# Minibinder variants against a Macrococcus DUF2935 protein

The target is a DUF2935 domain-containing protein from Macrococcus.

Target sequence: MNNWLDTNHSFELNPFNRLILYKIYHILEKLDPLNVEMHRLHQKIVRDGLDSQNHILLEELALEYEKIPSHVTEFVEAVIRMYVHMTKSYTALTKSEIEVLKDHPYFSFLGFNLNEETDYELYAFFYLQEMHHYEGKIDLSLFSTLSKKPLGIKAYQLMLDVYEYHKINTYLSFEVLCKILK

Starting binder: SRFIIYALRALLRTARRMAGRLTPENKRAVIEQGAELGDLLRENPHMVPFEREDRPLLGIGEAIRRIVEAN

The two are predicted to dock like this:
Amino acid sequence: MNNWLDTNHSFELNPFNRLILYKIYHILEKLDPLNVEMHRLHQKIVRDGLDSQNHILLEELALEYEKIPSHVTEFVEAVIRMYVHMTKSYTALTKSEIEVLKDHPYFSFLGFNLNEETDYELYAFFYLQEMHHYEGKIDLSLFSTLSKKPLGIKAYQLMLDVYEYHKINTYLSFEVLCKILK
Amino acid sequence: SRFIIYALRALLRTARRMAGRLTPENKRAVIEQGAELGDLLRENPHMVPFEREDRPLLGIGEAIRRIVEAN
């Protein structure tokens, strides 16, 4: 029972966060007048503390993701699939093999640069966190962390170029993993 | 807290997408309201847990203004 509530990840909104969200939706009302009723509803939810309706706020984020170009969504999904496959493959390595790889800067999926690759990071967050794709199959704890810098799109593409040659294998061998992480 | 960061990013993305379609009245309103939002964030930087990569969002008011005025 309690685990279900924890996995739903409700948003707690302190008074300052409510003010910021209210201001954001108020600006959106002017930017996006065709959806004014939706933006006004969101303002009411945050202003009046209607926390049981917070799921409606997540629906707005989904609408924003619908405007992301297909080449972006396809690329993000390909990178995520590669890392899921790599993570699965790590479980089949010997202890000495994993010790070689685990400290590599590309070992774990770190997302995208939120400021320079905004559409990529927004879609990755939506795809993994809000739609729950690959839940439990990839380490999501490093999203938006300052501990490591995300790879750039160019680096991910180079990894994908190697990976695509080997993706039909159930497990990627240690040798293949070394080539991808090169 | 992460929700606020992504809401700010979504706002900026929407501004980029919609700026060329705004009426002059809405351009003025968006610039003014964006500046107010930016002031609140800059005056209260500890109230939202901005990570280092998120700190440019403290300039969201100026970013919105530049986007809207470019269109």
């Amino acid at each position: 029972m309690n685990n279900w509530l924890d996995t739903n990840h409700s948003f707690e909104l302190n008074p300052f966060n409510r003010l910021i969200l209210y201001k954001i939706y108020h600006i959106l009302e002017k930017l996006d007048p065709l959806n004014v009723e939706m933006h006004r509803l969101h303002q009411k939810i945050v202003r009046d503390g209607l926390d049981s309706q917070n799921h409606i706020l997540l629906e707005e984020l989904a609408l924003e993701y619908e405007k992301i170009p297909s080449h972006v969504t396809e690329f993000v999904e390909a990178v995520i699939r590669m890392y899921v496959h790599m993570t699965k493959s790590y479980t089949a390595l010997t202890k000495s093999e994993i010790e070689v790889l685990k400290d590599h800067p590309y070992f774990s999926f770190l997302g995208f640069n939120l400021n320079e690759e905004t559409d990529y990071e927004l879609y990755a967050f939506f795809y993994l966190q809000e739609m729950h794709h690959y839940e439990g199959k990839i380490d999501l704890s490093l999203f938006s962390t300052l501990s490591k810098k995300p790879l750039g799109i160019k680096a991910y593409q180079l990894m994908l170029d190697v990976y695509e040659y080997h993706k039909i294998n159930t497990y990627l061998s240690f040798e293949v993993l070394c080539k991808i992480l090169k | 807290s992460r929700f606020i960061i992504y809401a700010l990013r979504a706002l900026l993305r929407t501004a980029r997408r919609m700026a060329g379609r705004l009426t002059p009245e809405n351009k003025r309103a968006v610039i003014e309201q964006g500046a107010e939002l930016g002031d609140l964030l800059r005056e209260n930087p500890h109230m939202v847990p901005f990570e280092r990569e998120d700190r440019p969002l403290l300039g969201i008011g100026e970013a919105i203004r530049r986007i809207v005025e470019a269109n």

All structures and binding outcomes here are computed predictions, not measurements.

## 1. Q33->L/D54->W

Binder Q33, in helix 2, lies against target H26 and I27, while D54 in helix 3 has no stable contact. The variant ranks better and becomes the parent. L33 keeps both neighbors, and W54 finds no steady partner. Leucine may suit the nonpolar I27 better, but either replacement could be responsible.

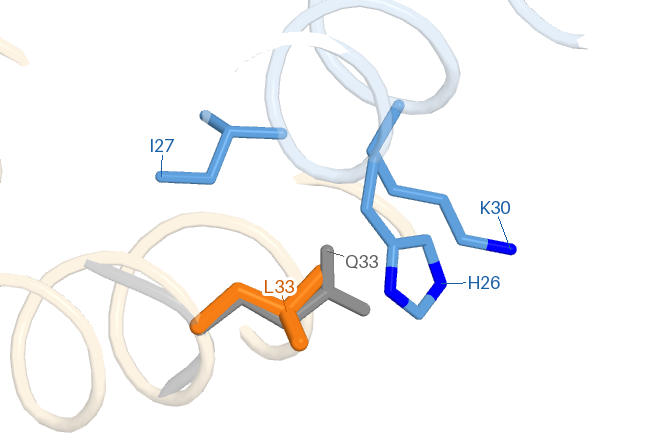
Q33->L beside target H26, I27 and K30, with the old binder overlaid on the new pose (old side chain gray, new orange, target residues blue). Dashes in these pictures mark polar contacts in a single prediction; the description keeps to bonds found in a majority of the models.

## 2. E53->R

Binder E53, in helix 3, sits near the like charge of target E130. The ranking is about level, so the parent stays. R53 only grazes target F125, Q129, L140 and F143, which suggests that removing the repulsion is worth little by itself.

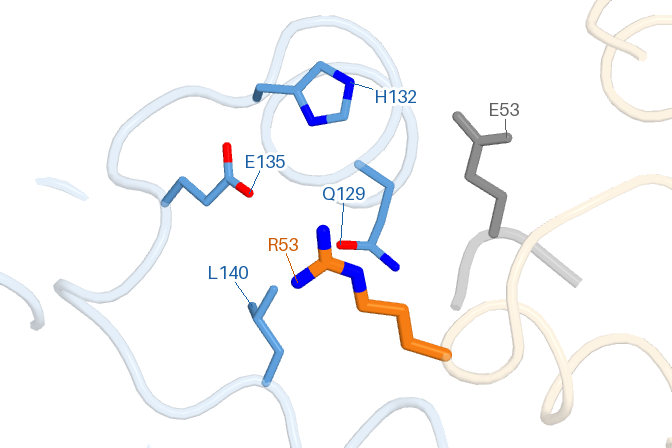
E53->R with target Q129, H132, E135 and L140, the old binder overlaid on the new pose.

## 3. E53->M/R55->H/I67->K

In binder helix 3, E53 is near target E130, R55 has no regular partner, and I67 brushes target N115. The modelled interface deteriorates. M53 rests on target L122 and F125, H55 and K67 make no lasting contact, and the pose shifts. The cost cannot be assigned to one replacement.

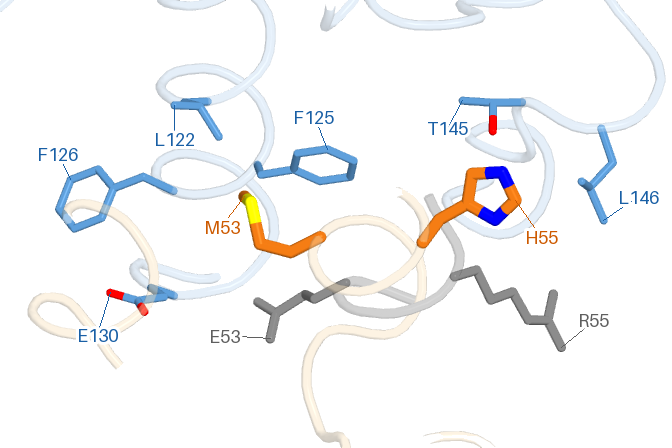
E53->M/R55->H with target L122, F125, F126, E130, T145 and L146.

## 4. S1->E/Y6->M/I67->Y

Binder S1 and I67 lightly touch target N17 and N115, respectively, while Y6 in helix 1 contacts target W4, L61 and Y65. This variant is expected to be a weaker binder. E1 has no steady partner, Y67 hydrogen-bonds to the N115 backbone, and M6 retains only Y65. Losing the aromatic ring is a plausible cause, though it is not isolated.

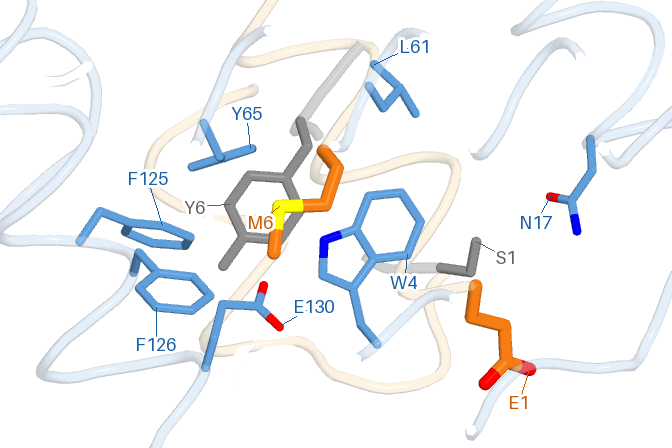
Y6->M/S1->E with target W4, N17, L61, Y65, F125, F126 and E130.

## 5. A7->R

Binder A7, in helix 1, hardly reaches target L21, I24 and L61. The modelled interaction gets stronger, and this becomes the parent. R7 lies along all three and forms a salt bridge with target E60. Arginine probably fits because its hydrocarbon stem fills nonpolar space while its tip reaches an acid. Nearby, binder I5 gains target F125, and Y6 trades L61 for F125 and F126.

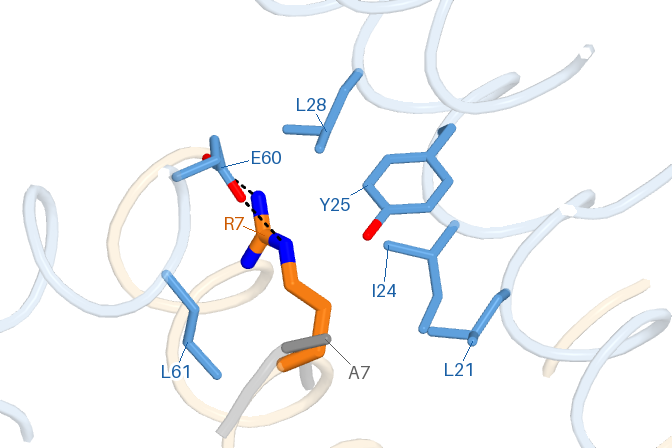
A7->R among target L21, I24, Y25, L28, E60 and L61.

## 6. R13->L/N26->G/M47->W

Binder R13, in helix 1, forms salt bridges with target E64 and D119, hydrogen-bonds to the E64 backbone, and touches T118 and L122. Binder N26 meets target K30, and loop residue M47 meets target F16. The ranking hardly moves, and the parent is kept. L13 still touches D119 and L122, G26 loses its contact, and W47 stays on F16. A new hydrogen bond from binder T14 to E64 may offset the lost salt bridges.

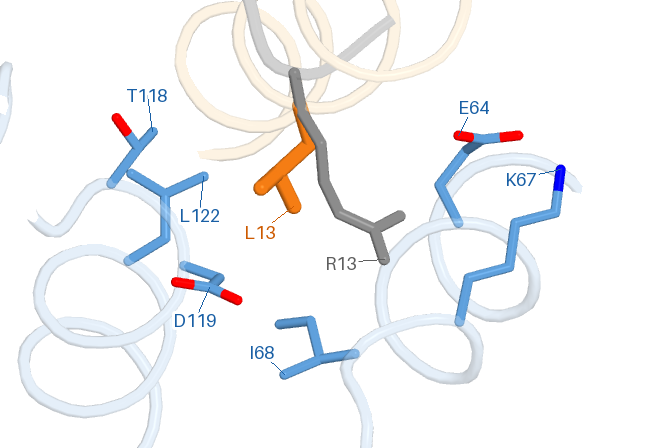
R13->L with target E64, K67, I68, T118, D119 and L122.

## 7. V30->K

Binder V30, in helix 2, sits against target K30 and L31. The replacement is expected to hurt badly. The new lysine keeps only L31, and binder N26 and A29 also lose target K30. Putting one positive charge beside another, in place of a compact nonpolar group, likely disrupts this patch.

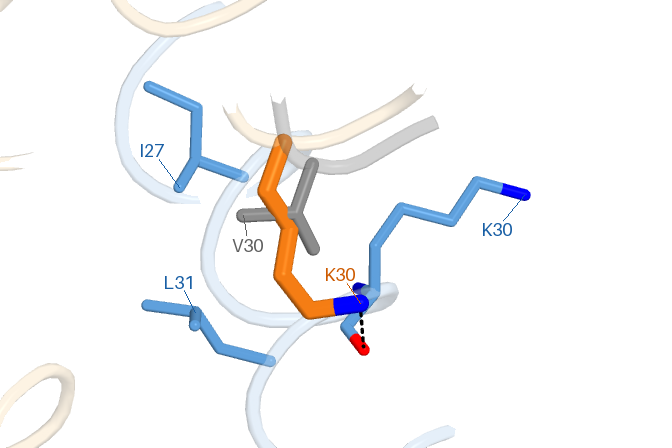
V30->K beside target I27, K30 and L31.

## 8. L11->I/N26->D

Binder L11, in helix 1, nestles against target I24, I27 and L28, and N26 touches target K30. The variant ranks worse. I11 keeps the same neighbors, but D26 does not hold K30 despite its opposite charge. Binder A29 also loses K30, and R13 loses its salt bridge to target D119. Isoleucine's branching near the backbone may fit less well, but the two effects cannot be separated.

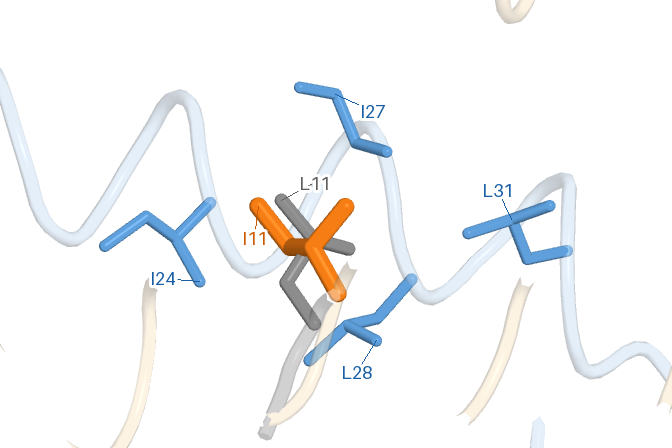
L11->I with target I24, I27, L28 and L31, the old binder overlaid on the new pose.

## 9. E53->N

In the present parent, binder E53 leans on target F125. The modelled interaction is essentially unchanged, and the parent stands. N53 keeps that contact, so the negative charge appears dispensable.

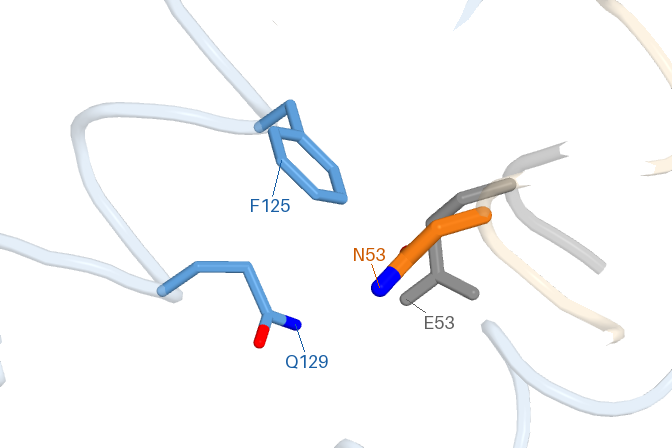
E53->N near target F125 and Q129.

## 10. R9->I/A15->V

In binder helix 1, R9 forms a salt bridge with target E121 and lies over L122 and F125, while A15 touches target L31. The variant ranks alongside the parent and is not adopted. I9 and V15 preserve the nonpolar contacts, which may matter more here than the salt bridge.

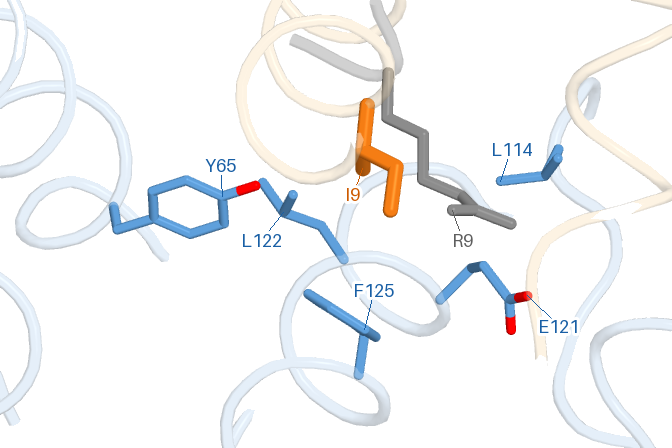
R9->I with target Y65, L114, E121, L122 and F125.

## 11. F3->V

Binder F3, early in helix 1, fills a hydrophobic pocket of target F11, L21, L57, L58 and L61. The modelled interface deteriorates. V3 loses the pocket and merely skims target F125 and E130, while binder I5, Y6 and R9 each lose an interaction. Valine is probably too small to anchor this end of the helix.

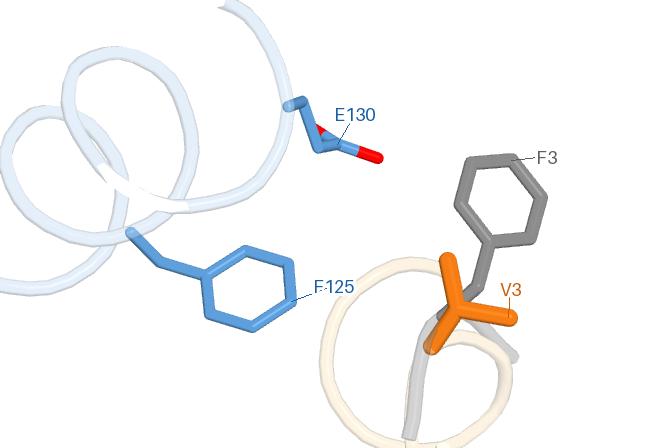
F3->V with target F125 and E130, the old binder overlaid on the new pose.

## 12. E53->D

Binder E53 rests on target F125. The replacement is expected to make little difference and is not kept. The shorter D53 still reaches F125, consistent with a tolerant position.

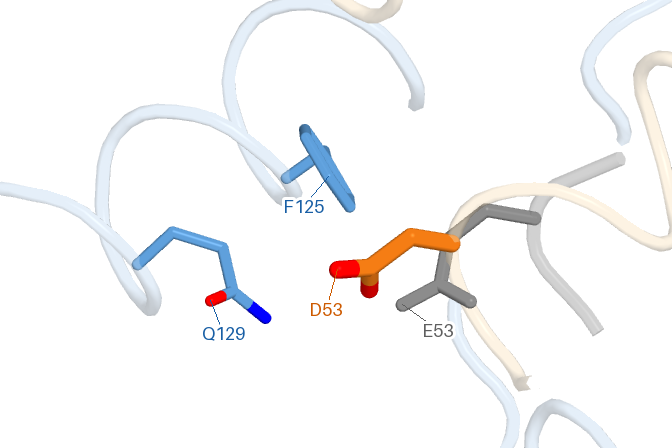
E53->D near target F125 and Q129.

## 13. R9->L/L37->D/R52->H

Binder R9 contacts target E121, L122 and F125. L37 in helix 2 touches target I20 and I27, and R52 in helix 3 grazes target F143 and S144. The modelled interface holds about steady, leaving the parent in place. L9 keeps L122 and F125, D37 meets target K23 instead of the isoleucines, and H52 has no stable contact. Proximity to that lysine may compensate for the lost hydrophobic packing.

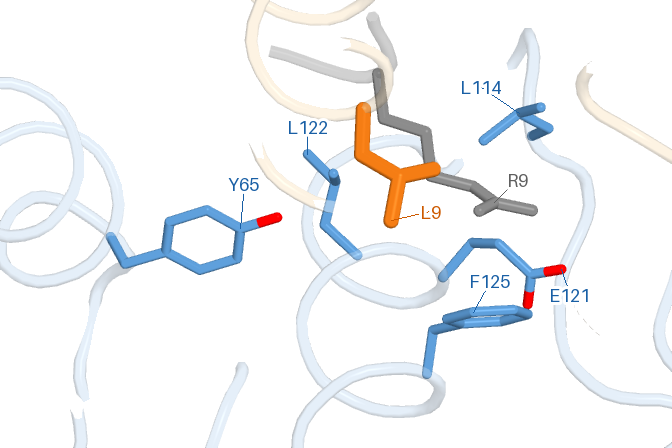
R9->L with target Y65, L114, E121, L122 and F125.

## 14. I4->V/A29->V/L40->E

Binder I4, in helix 1, touches target N17 and L21. In helix 2, A29 meets target K30, and L40 covers target F16, L19, I20 and K23. Predicted binding is much the same, so the parent remains. V4 adds I20 and V29 keeps K30, while E40 loses F16 and binder E36 loses its salt bridge to K23. Small gains and losses may cancel.

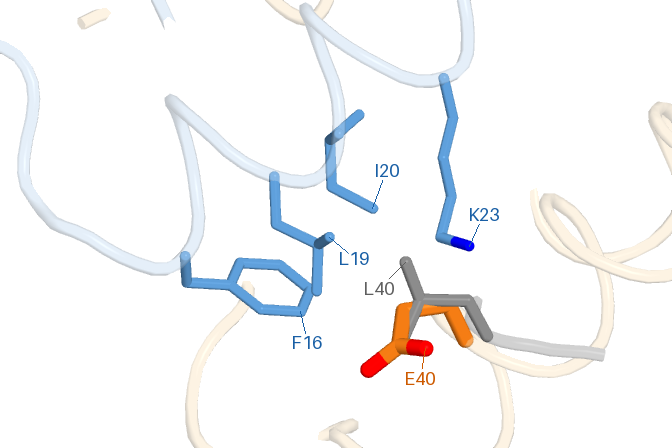
L40->E against target F16, L19, I20 and K23.

## 15. I4->V/V48->L/E53->R

Binder I4 contacts target N17 and L21, loop residue V48 has no steady partner, and E53 touches target F125. The combination is expected to help and becomes the parent. V4 adds target I20, as does binder L8. L48 reaches target F16, and R53 keeps F125 while hydrogen-bonding to Q129. The other two replacements appeared earlier in neutral variants, making the extra hydrophobic reach of L48 an attractive explanation, but it was never tested alone.

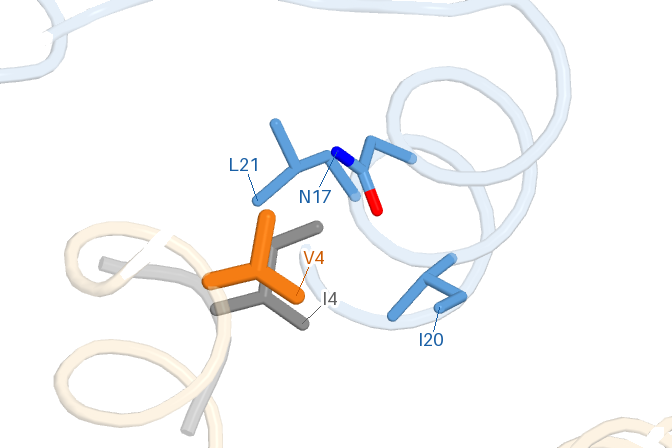
I4->V with target N17, I20 and L21.

## 16. F3->T/L40->V

Binder F3 occupies the pocket of target F11, L21, L57, L58 and L61, and L40 covers target F16, L19, I20 and K23. The modelled interaction gets much weaker. T3 retains only L58, and V40 loses L19. Given the result with valine at position 3, the emptied pocket is the likelier cause, although V40 may contribute.

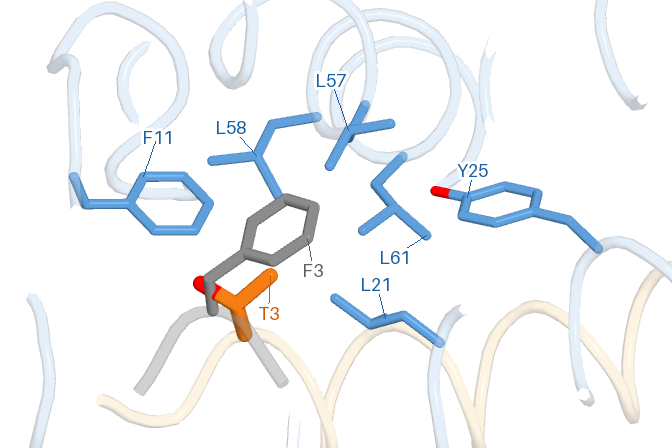
F3->T with target F11, L21, Y25, L57, L58 and L61.

## What the predictions favor

The best design is variant 15, which ranks far better than the start and has a confidently predicted interface. It carries I4->V/A7->R/Q33->L/V48->L/E53->R/D54->W.

Final binder: SRFVIYRLRALLRTARRMAGRLTPENKRAVIELGAELGDLLRENPHMLPFERRWRPLLGIGEAIRRIVEAN

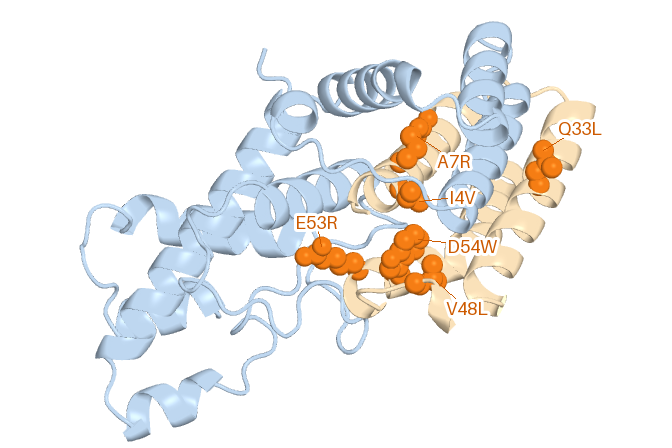
The final complex, with the target pale blue, the binder pale orange and side chains that differ from the start as orange spheres.

The predictions favor a binder anchored by helix 1. Position 3 wants a large hydrophobe such as phenylalanine in the pocket around target F11, L57 and L58. Position 7 benefits from arginine, which spans nonpolar surface to reach target E60. Tyrosine at 6, among the target's aromatics, and leucine at 11, against target I24, I27 and L28, look worth keeping, though both were changed only alongside other residues.

Helix 2 and the following loop favor nonpolar contacts: valine at 30 by target K30 and L31 and, less certainly, leucines at 33 and 48 on target I27 and F16. Binder W54 also reaches target I20 in the final model.

Binder position 53 accepts several polar side chains, and the salt bridges from 9 and 13 appear replaceable by hydrophobic packing. The clearest things to avoid are a small residue at binder position 3 and a lysine at 30, facing the target's own lysine.